User: The target is endoribonuclease YbeY from an unclassified Chlamydiota bacterium: MHIHIFNEQSDLPIHSSQVKHLILFVLETFKKKYDEMSVYFVSEEKICAMHQTFFDDPTSTDCISFPMDNENDLGYTILGEIFVCPKAAIDYANAQKKDVFEELSHYVVHGMLHLLGFRDDQEKLKKEMFKKQQSIINKLKTKKLLLAKSQ

The starting minibinder is: GEPRYILRVKDGNGNLQREFTIDAEVAAAVKEVMETRSEDALKNLKEVLKENKELSPEDKARIYLAMKRYARYNAMGEISEGEISIYLN

Backbone model:
Amino acid sequence: MHIHIFNEQSDLPIHSSQVKHLILFVLETFKKKYDEMSVYFVSEEKICAMHQTFFDDPTSTDCISFPMDNENDLGYTILGEIFVCPKAAIDYANAQKKDVFEELSHYVVHGMLHLLGFRDDQEKLKKEMFKKQQSIINKLKTKKLLLAKSQ
Amino acid sequence: GEPRYILRVKDGNGNLQREFTIDAEVAAAVKEVMETRSEDALKNLKEVLKENKELSPEDKARIYLAMKRYARYNAMGEISEGEISIYLN
């Protein structure tokens, strides 16, 4: 599987190997295989511009996900794209006195769940997705696969 | 077909990122996405790619992704005889 990592920001150091290992663990948990996906770590300015453009909402957001079509009929499977804002993780973690890299891990997992078909547009679905996200984060923590400041 | 078309994917500075040799049917479907930016044009492109016997599965998926991005980002493009260029950041 090709996991493309694009670091387009300097607010937080990003280690591509950690991101790849985290993503592979999530896919293993769901027993899913794809040929490719991409993750973009972007500035707050860029994610706000994207949020306005695609959702008509100028407020900041922590991640945006673009899944491919549900049909795997071209013979090469692209899972989709995730755009993650490390500045949003910094602001939230500082305000809540939490670890920034653990918060960033939540954003990547959340984006992955959206690409895998989870939804949060209804209260029941939102609670189920949050519970699944927390379960995955706990497993990543036990395996020492959360994102971290150091490689 | 015999006629070959070149689809070039460039970044915002005009630097070549990817290049595809495509037939007339794929080229026509790409041009329809460029003209309309519609979901119907993207669906048609996907069907034309599915039926194409010359492109690799990877190239089919990359052409489809490039054109989804073109429509999504309202990107710029250029069409000339035998050549199509799109500009994606």

All structures and outcomes here come from computed predictions, not from measured binding.

Good or bad for binding: swapping binder tyrosine 64 to histidine? The tyrosine touches target Met68 and Leu74 and hydrogen-bonds to Asp69.

Model: Neither good nor bad, by prediction, so the starting design remains the incumbent. His64 keeps only target Leu74, suggesting the other two contacts are dispensable here.

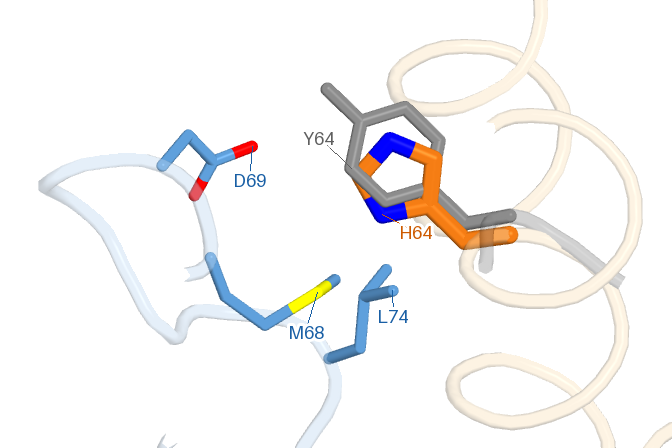
Tyrosine 64 to histidine, with the old side chain gray, the new one orange, and target Met68, Asp69 and Leu74 blue. The close-ups each come from a single predicted structure, whose polar contacts are dashed; the description keeps to bonds found in a majority of the models.

User: Binder Arg72 lies against target Phe54 and Phe66 and forms a salt bridge with Glu81. Does arginine 72 to methionine improve binding?

Model: No, it's predicted to be roughly neutral, and the incumbent stays. Met72 touches only target Phe66, so the arginine's salt bridge probably adds little.

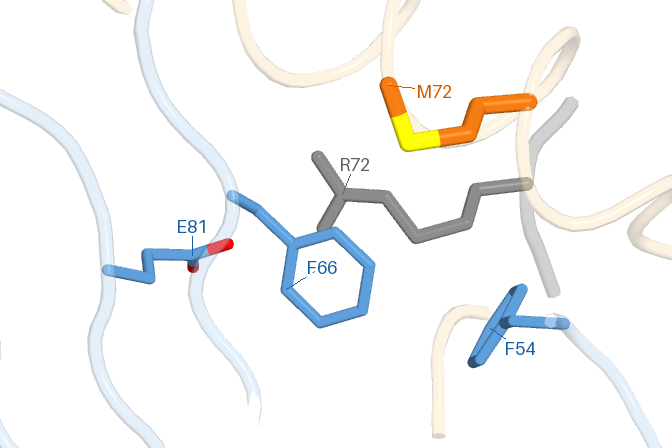
Arginine 72 to methionine, beside target Phe54, Phe66 and Glu81.

User: Binder Ala61 touches target Tyr76 and Ile78, and binder Tyr64 meets target Met68, Asp69 and Leu74. Do alanine 61 to tyrosine and tyrosine 64 to methionine reduce affinity?

Model: Yes, predicted affinity falls sharply. The binder cannot be placed reliably, so its new contacts are unknown. A large ring may not fit where alanine sits, but neither swap is isolated.

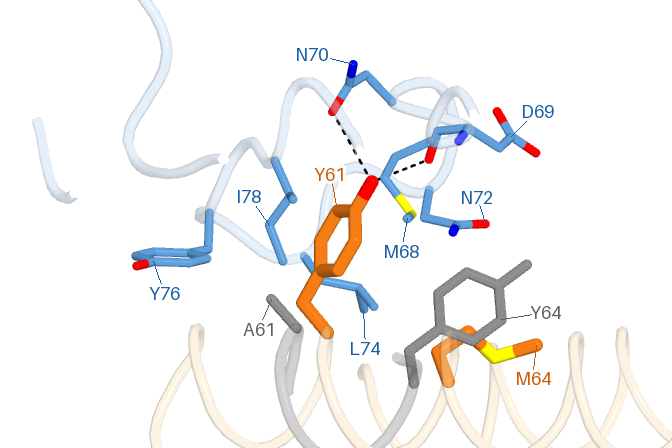
Alanine 61 to tyrosine and tyrosine 64 to methionine, near target Met68, Leu74, Tyr76 and Ile78.

User: Binder Arg62 pairs with target Glu36, while binder Lys68 pairs with target Asp69 and touches Met68. With arginine 62 to tyrosine and lysine 68 to leucine, does the variant bind less or more avidly?

Model: Far less avidly, the prediction says, and no trustworthy arrangement emerges. Removing two positive charges facing acidic residues is a plausible cause.

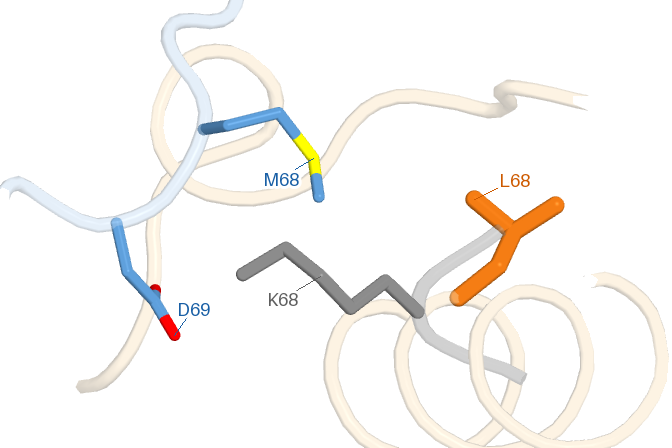
Lysine 68 to leucine, overlaid on the earlier pose beside target Met68 and Asp69.

User: Binder Arg69 and Arg72 both pair with target Glu81, and the latter also touches Phe54 and Phe66. Would arginine 69 to lysine plus arginine 72 to histidine make it bind any differently?

Model: Yes, it is predicted to bind more strongly, and both swaps enter the incumbent. Lys69 keeps the bridge to target Glu81, which binder Leu65 now touches too, while His72 has no stable partner. One positive side chain may suffice for that glutamate, but the contacts don't clearly explain the gain.

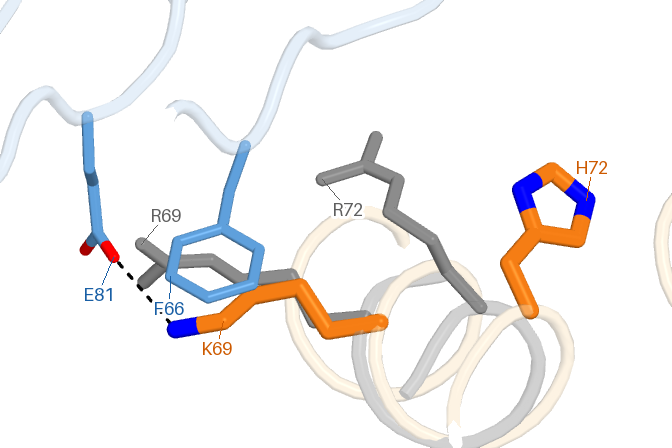
Arginine 69 to lysine and arginine 72 to histidine near target Phe66 and Glu81, with the old binder overlaid on the new pose.

User: Binder Glu58 rests on target Tyr76, and binder Lys60 on target Leu74. Good or bad for binding: glutamate 58 to asparagine with lysine 60 to tyrosine?

Model: Bad, by a wide predicted margin. The modelled complex is too uncertain to show new contacts or a cause.

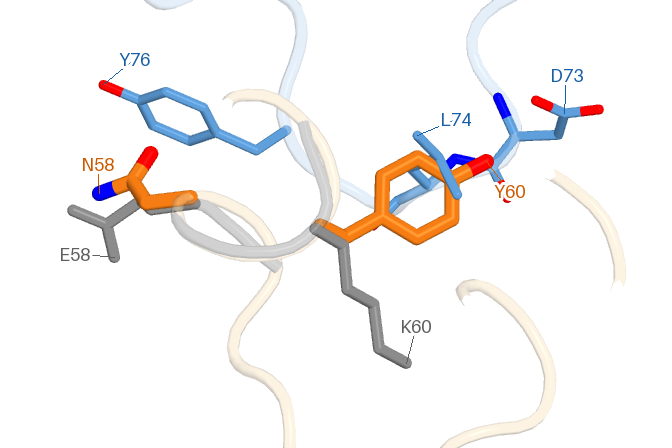
Glutamate 58 to asparagine and lysine 60 to tyrosine, overlaid on the earlier pose near target Asp73, Leu74 and Tyr76.

User: Leu65, in the binder's third helix, touches target Met68, Ile78 and Glu81. Does leucine 65 to tyrosine improve binding?

Model: Yes, predicted binding improves, making this the incumbent. Tyr65 keeps those contacts, reaches target Gly80, and hydrogen-bonds to Glu81 and the backbones of Phe66 and Glu81. The ring likely preserves nonpolar packing while its hydroxyl anchors it, outweighing the links that binder Lys46 and Tyr64 lose to target Asp69.

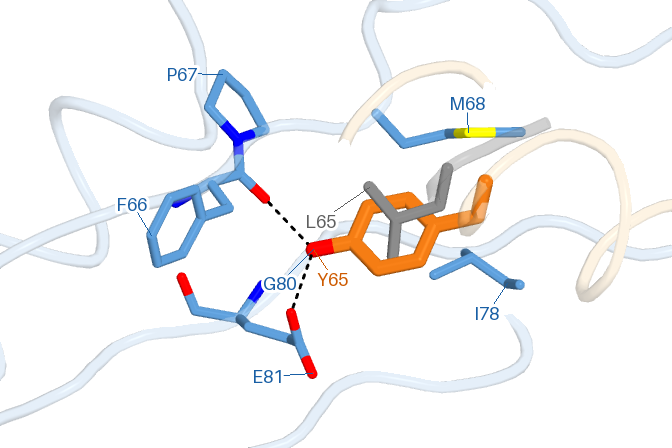
Leucine 65 to tyrosine, among target Phe66, Met68, Ile78, Gly80 and Glu81.

User: Binder Tyr65 holds that network, and binder Ala61 still touches target Tyr76 and Ile78. Do alanine 61 to lysine and tyrosine 65 to histidine reduce affinity?

Model: Yes, computed affinity drops steeply. Lys61 adds target Met68, Leu74 and a hydrogen bond to Glu71's backbone, but His65 retains only Met68. Losing the tyrosine's network may dominate, though crowding at position 61 could contribute.

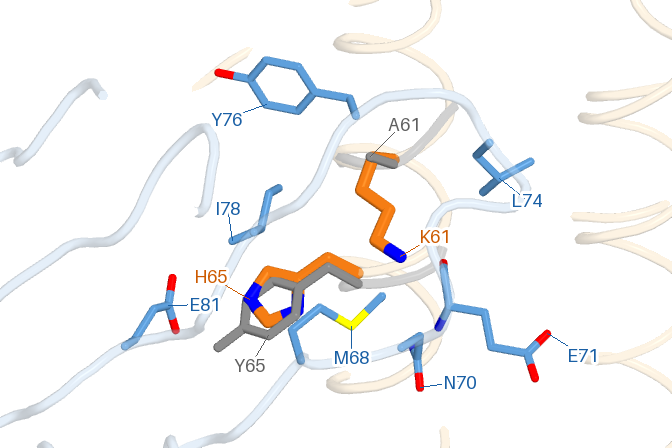
Alanine 61 to lysine and tyrosine 65 to histidine, near target Met68, Glu71, Ile78 and Glu81.

User: Binder Arg62 bridges to target Glu36, while binder Lys69 bridges to target Glu81 and touches Phe66. With arginine 62 to alanine and lysine 69 to methionine, does it bind less or more avidly than the incumbent?

Model: Less avidly, as modelled. Ala62 only grazes target Ile78, and Met69 keeps just target Phe66. The two missing salt bridges are the likely cost, in unknown shares.

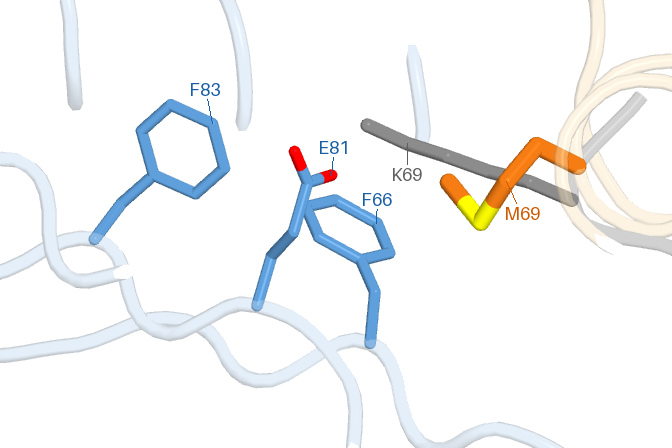
Lysine 69 to methionine, beside target Phe66, Glu81 and Phe83.

User: Binder Lys60 leans on target Leu74. Would lysine 60 to glutamine leave it binding any differently?

Model: No, essentially no differently in the prediction, so the incumbent stands. Gln60 merely brushes target Leu74, suggesting the positive charge here is unnecessary.

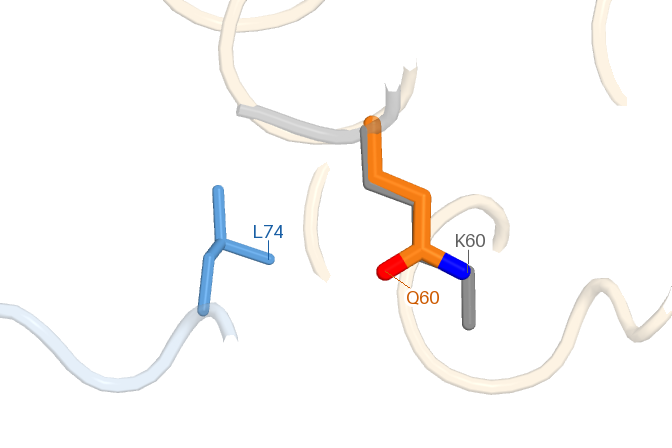
Lysine 60 to glutamine, beside target Leu74.

User: Lys46, in the binder's second helix, pairs with target Glu71 and Asp73 and touches Leu74. Binder Asn74 skims target Thr53 and Phe54. Good or bad: lysine 46 to arginine with asparagine 74 to leucine?

Model: Bad for predicted binding. The binder shifts, Arg46 keeps only target Leu74, and the new leucine finds no lasting contact. Binder Lys50 also loses its bridge to target Asp73. Keeping a charge evidently need not preserve its pairings, though either swap could cause the shift.

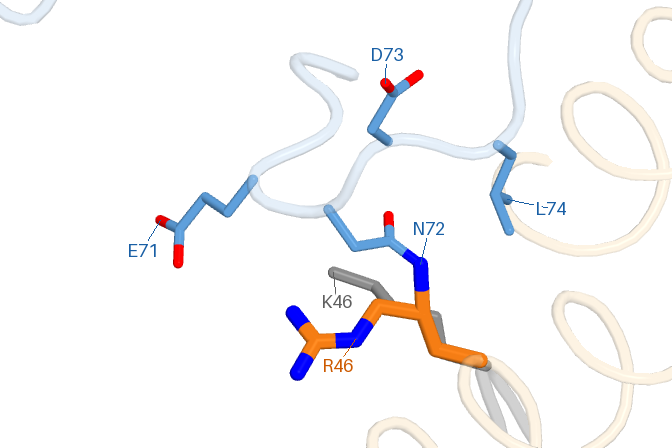
Lysine 46 to arginine, near target Glu71, Asp73 and Leu74.

User: Binder Tyr65 and Lys69 both engage target Phe66 and Glu81, with the tyrosine also against Met68, Ile78 and Gly80. Do tyrosine 65 to arginine and lysine 69 to valine reduce affinity?

Model: Yes, expected affinity decreases greatly. Arg65 bridges to target Glu81, hydrogen-bonds to Asn70 and Phe66's backbone, and touches Met68 and Ile78. Val69 meets target Phe66 and Met68. A relocated salt bridge apparently cannot replace the ring and lysine together.

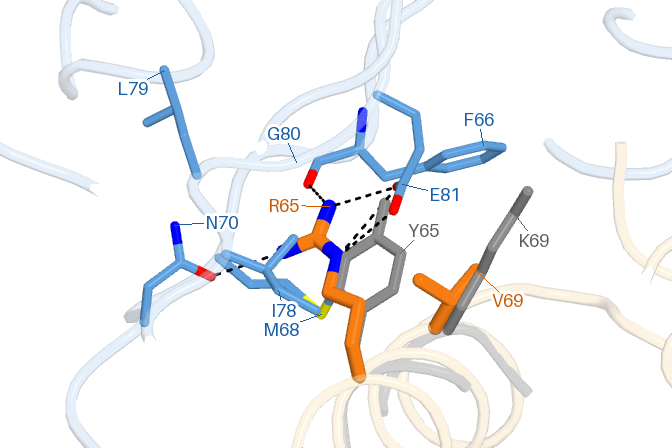
Tyrosine 65 to arginine and lysine 69 to valine, among target Phe66, Met68, Asn70 and Glu81.

User: Binder Arg62 pairs with target Glu36, and binder Lys68 with target Asp69 while touching Met68. With arginine 62 to leucine and lysine 68 to phenylalanine, does it bind less or more avidly?

Model: Much less avidly, by prediction, with no dependable placement. As in round four, hydrophobic side chains seem poor substitutes for these charges.

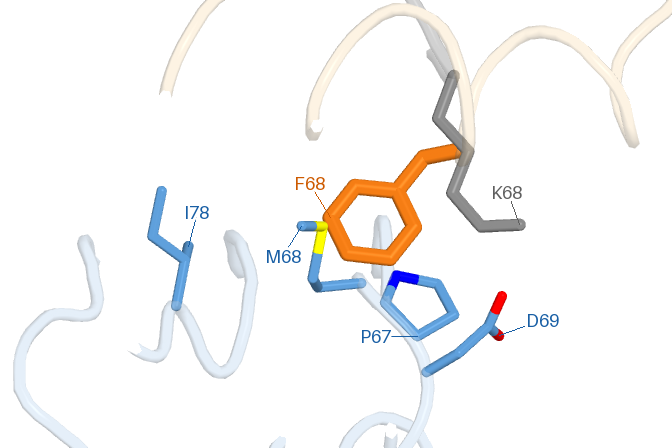
Lysine 68 to phenylalanine, overlaid on the earlier pose near target Pro67, Met68, Asp69 and Ile78.

User: Binder loop residue Tyr73 nestles against target Phe54, Phe55 and Phe66, and binder Leu88 just reaches that Phe54. Would tyrosine 73 to arginine plus leucine 88 to phenylalanine change binding?

Model: Yes, it is modelled as far weaker. Arg73 bridges to target Glu81 and keeps Phe54 and Phe66 but loses Phe55, while binder Phe88 makes no consistent contact. The phenylalanine cluster probably prefers an aromatic partner, although the swaps are not separated.

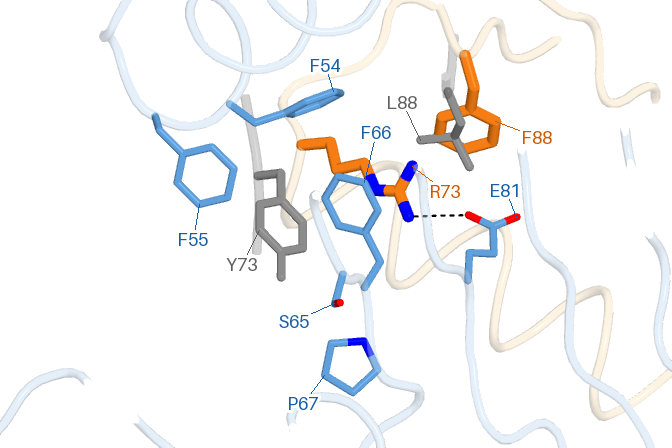
Tyrosine 73 to arginine and leucine 88 to phenylalanine, near target Phe54, Phe55, Phe66 and Glu81.

User: Good or bad for binding: lysine 60 to tyrosine alone, where the binder touches target Leu74?

Model: Bad, with a large predicted loss. Tyr60 keeps target Leu74 and hydrogen-bonds to its backbone, but binder Lys50 and Pro57 lose their packing against target Asp73 and Gly75, respectively. Since glutamine is tolerated, the ring's bulk may unsettle this target loop, which could also explain round six.

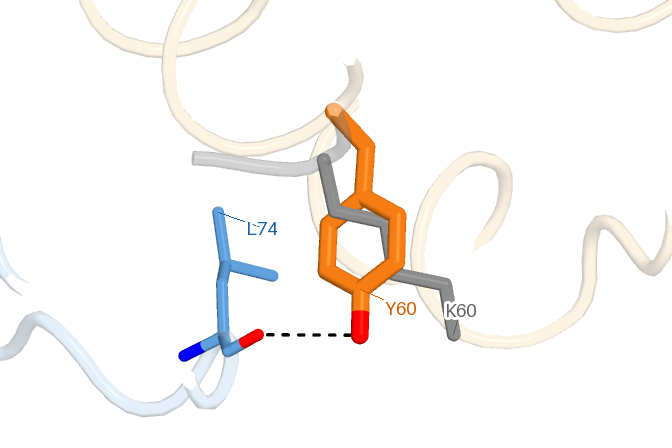
Lysine 60 to tyrosine, beside target Leu74.

User: Binder His72 has no stable partner, and the binder's last residue, Asn89, touches target Phe83. Do histidine 72 to arginine and asparagine 89 to lysine improve binding?

Model: Yes, computed binding improves, and both swaps join the incumbent. Arg72 now pairs with target Asp69. Lys89 bridges to target Glu81, hydrogen-bonds to Tyr40 and lies along Tyr40 and Phe83. Both charges plausibly suit this acidic surface, so neither takes sole credit.

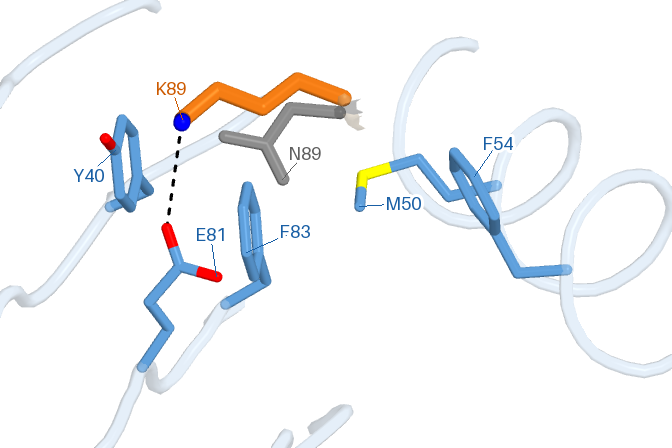
Asparagine 89 to lysine, among target Tyr40, Glu81 and Phe83.

User: Binder Asn74 now rests against target Phe54, their backbones hydrogen-bonded. Does asparagine 74 to tyrosine reduce affinity?

Model: Yes, predicted affinity falls a long way. Tyr74 holds no steady contact, the binder moves, and its Tyr65 loses the hydrogen bond to target Phe66. The larger side chain may prevent the binder's loop from seating closely.

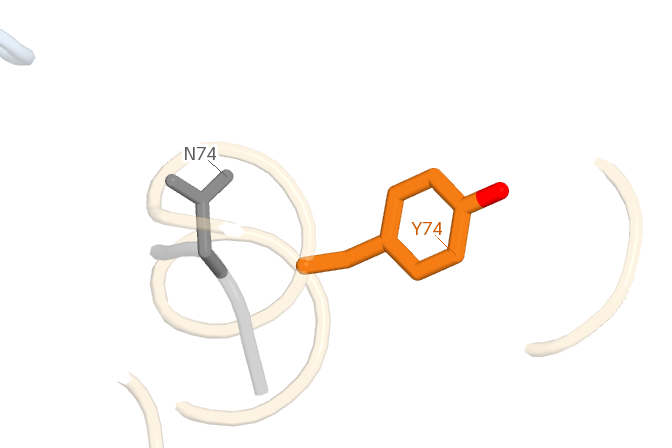
Asparagine 74 to tyrosine, with the old binder overlaid on the new pose.

User: Binder Tyr64 touches target Met68 and Leu74 and hydrogen-bonds to Glu71. Binder Tyr65 has its network around target Phe66 and Glu81. With tyrosine 64 to phenylalanine and tyrosine 65 to lysine, does it bind less or more avidly?

Model: Less avidly, as computed. Phe64 loses target Glu71. Lys65 touches target Met68 and Ile78 and pairs with Glu81, while binder Lys89 loses its own bridge there. The lysines may compete, and the missing hydroxyl bonds probably matter too.

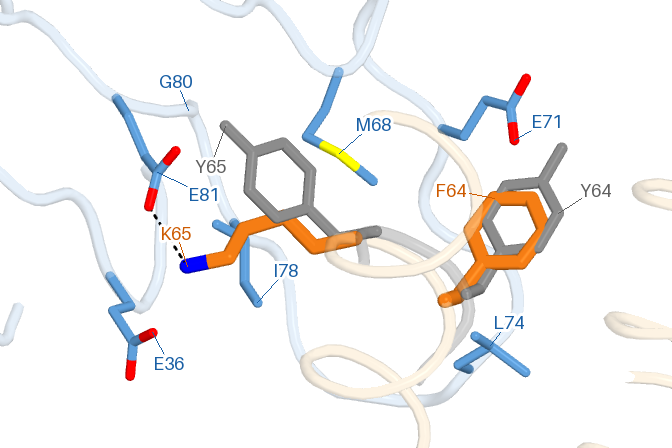
Tyrosine 64 to phenylalanine and tyrosine 65 to lysine, near target Met68, Glu71, Ile78 and Glu81.

User: Binder Tyr64 and Lys68 both engage target Met68 and Glu71, the lysine through a backbone hydrogen bond and a salt bridge. Would tyrosine 64 to phenylalanine plus lysine 68 to alanine make it bind any differently?

Model: Yes, far more weakly, by prediction. Phe64 touches target Met68, Asp69 and Leu74, but Ala68 has no lasting partner. Since histidine is tolerated at position 64 in round one, losing the lysine is the likelier cause, though it is not isolated.

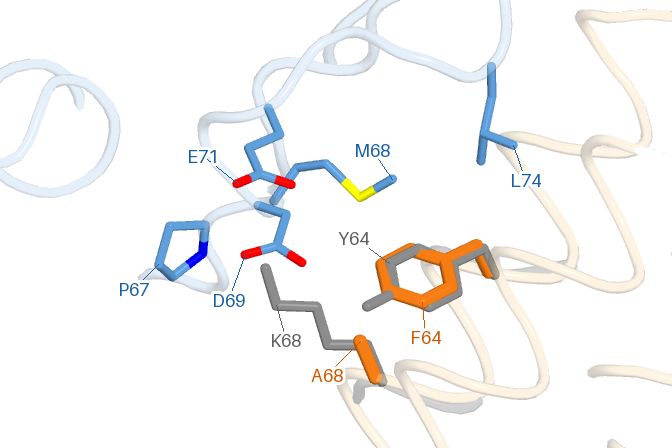
Tyrosine 64 to phenylalanine and lysine 68 to alanine, near target Met68, Asp69, Glu71 and Leu74.

User: Which design is best overall?

Model: The incumbent from round sixteen, predicted to bind far better than the start: GEPRYILRVKDGNGNLQREFTIDAEVAAAVKEVMETRSEDALKNLKEVLKENKELSPEDKARIYYAMKKYARYNAMGEISEGEISIYLK

It carries leucine 65 to tyrosine, arginine 69 to lysine and asparagine 89 to lysine, with Arg72 restored.

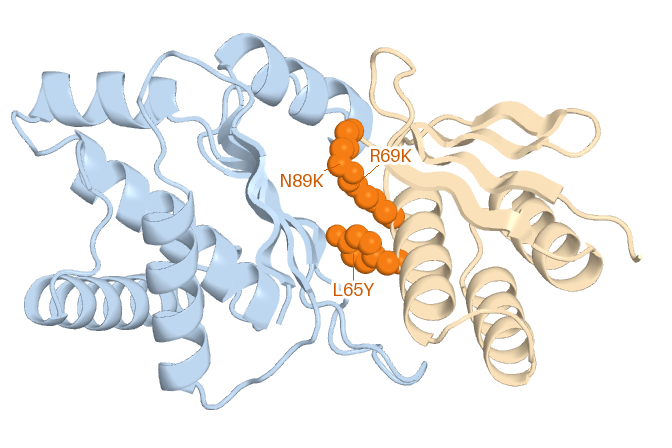
The final complex, with the target pale blue, the binder pale orange and side chains that differ from the start as orange spheres.

User: What does this target want from a binder?

Model: The predictions favor a helix that combines aromatic packing with positive charges. The clearest gain is binder Tyr65, which covers target Met68 and Ile78 while hydrogen-bonding to strand backbone. Binder Tyr73 seems to suit the target's phenylalanine cluster, with compact Asn74 beside it.

Around these, binder Lys46, Lys50, Lys68 and Arg72 meet the target's acidic loop of Asp69, Glu71 and Asp73. Binder Arg62 pairs with target Glu36, and binder Lys69 and Lys89 with target Glu81. Support for these charges comes mostly from paired swaps, so their individual worth is uncertain.

Binder positions 64 and 72 tolerate some change. The predictions disfavor tyrosine at 60 or 74, possibly bulk at 61, replacing Tyr65, and removing the charge at 62 together with that at 68 or 69.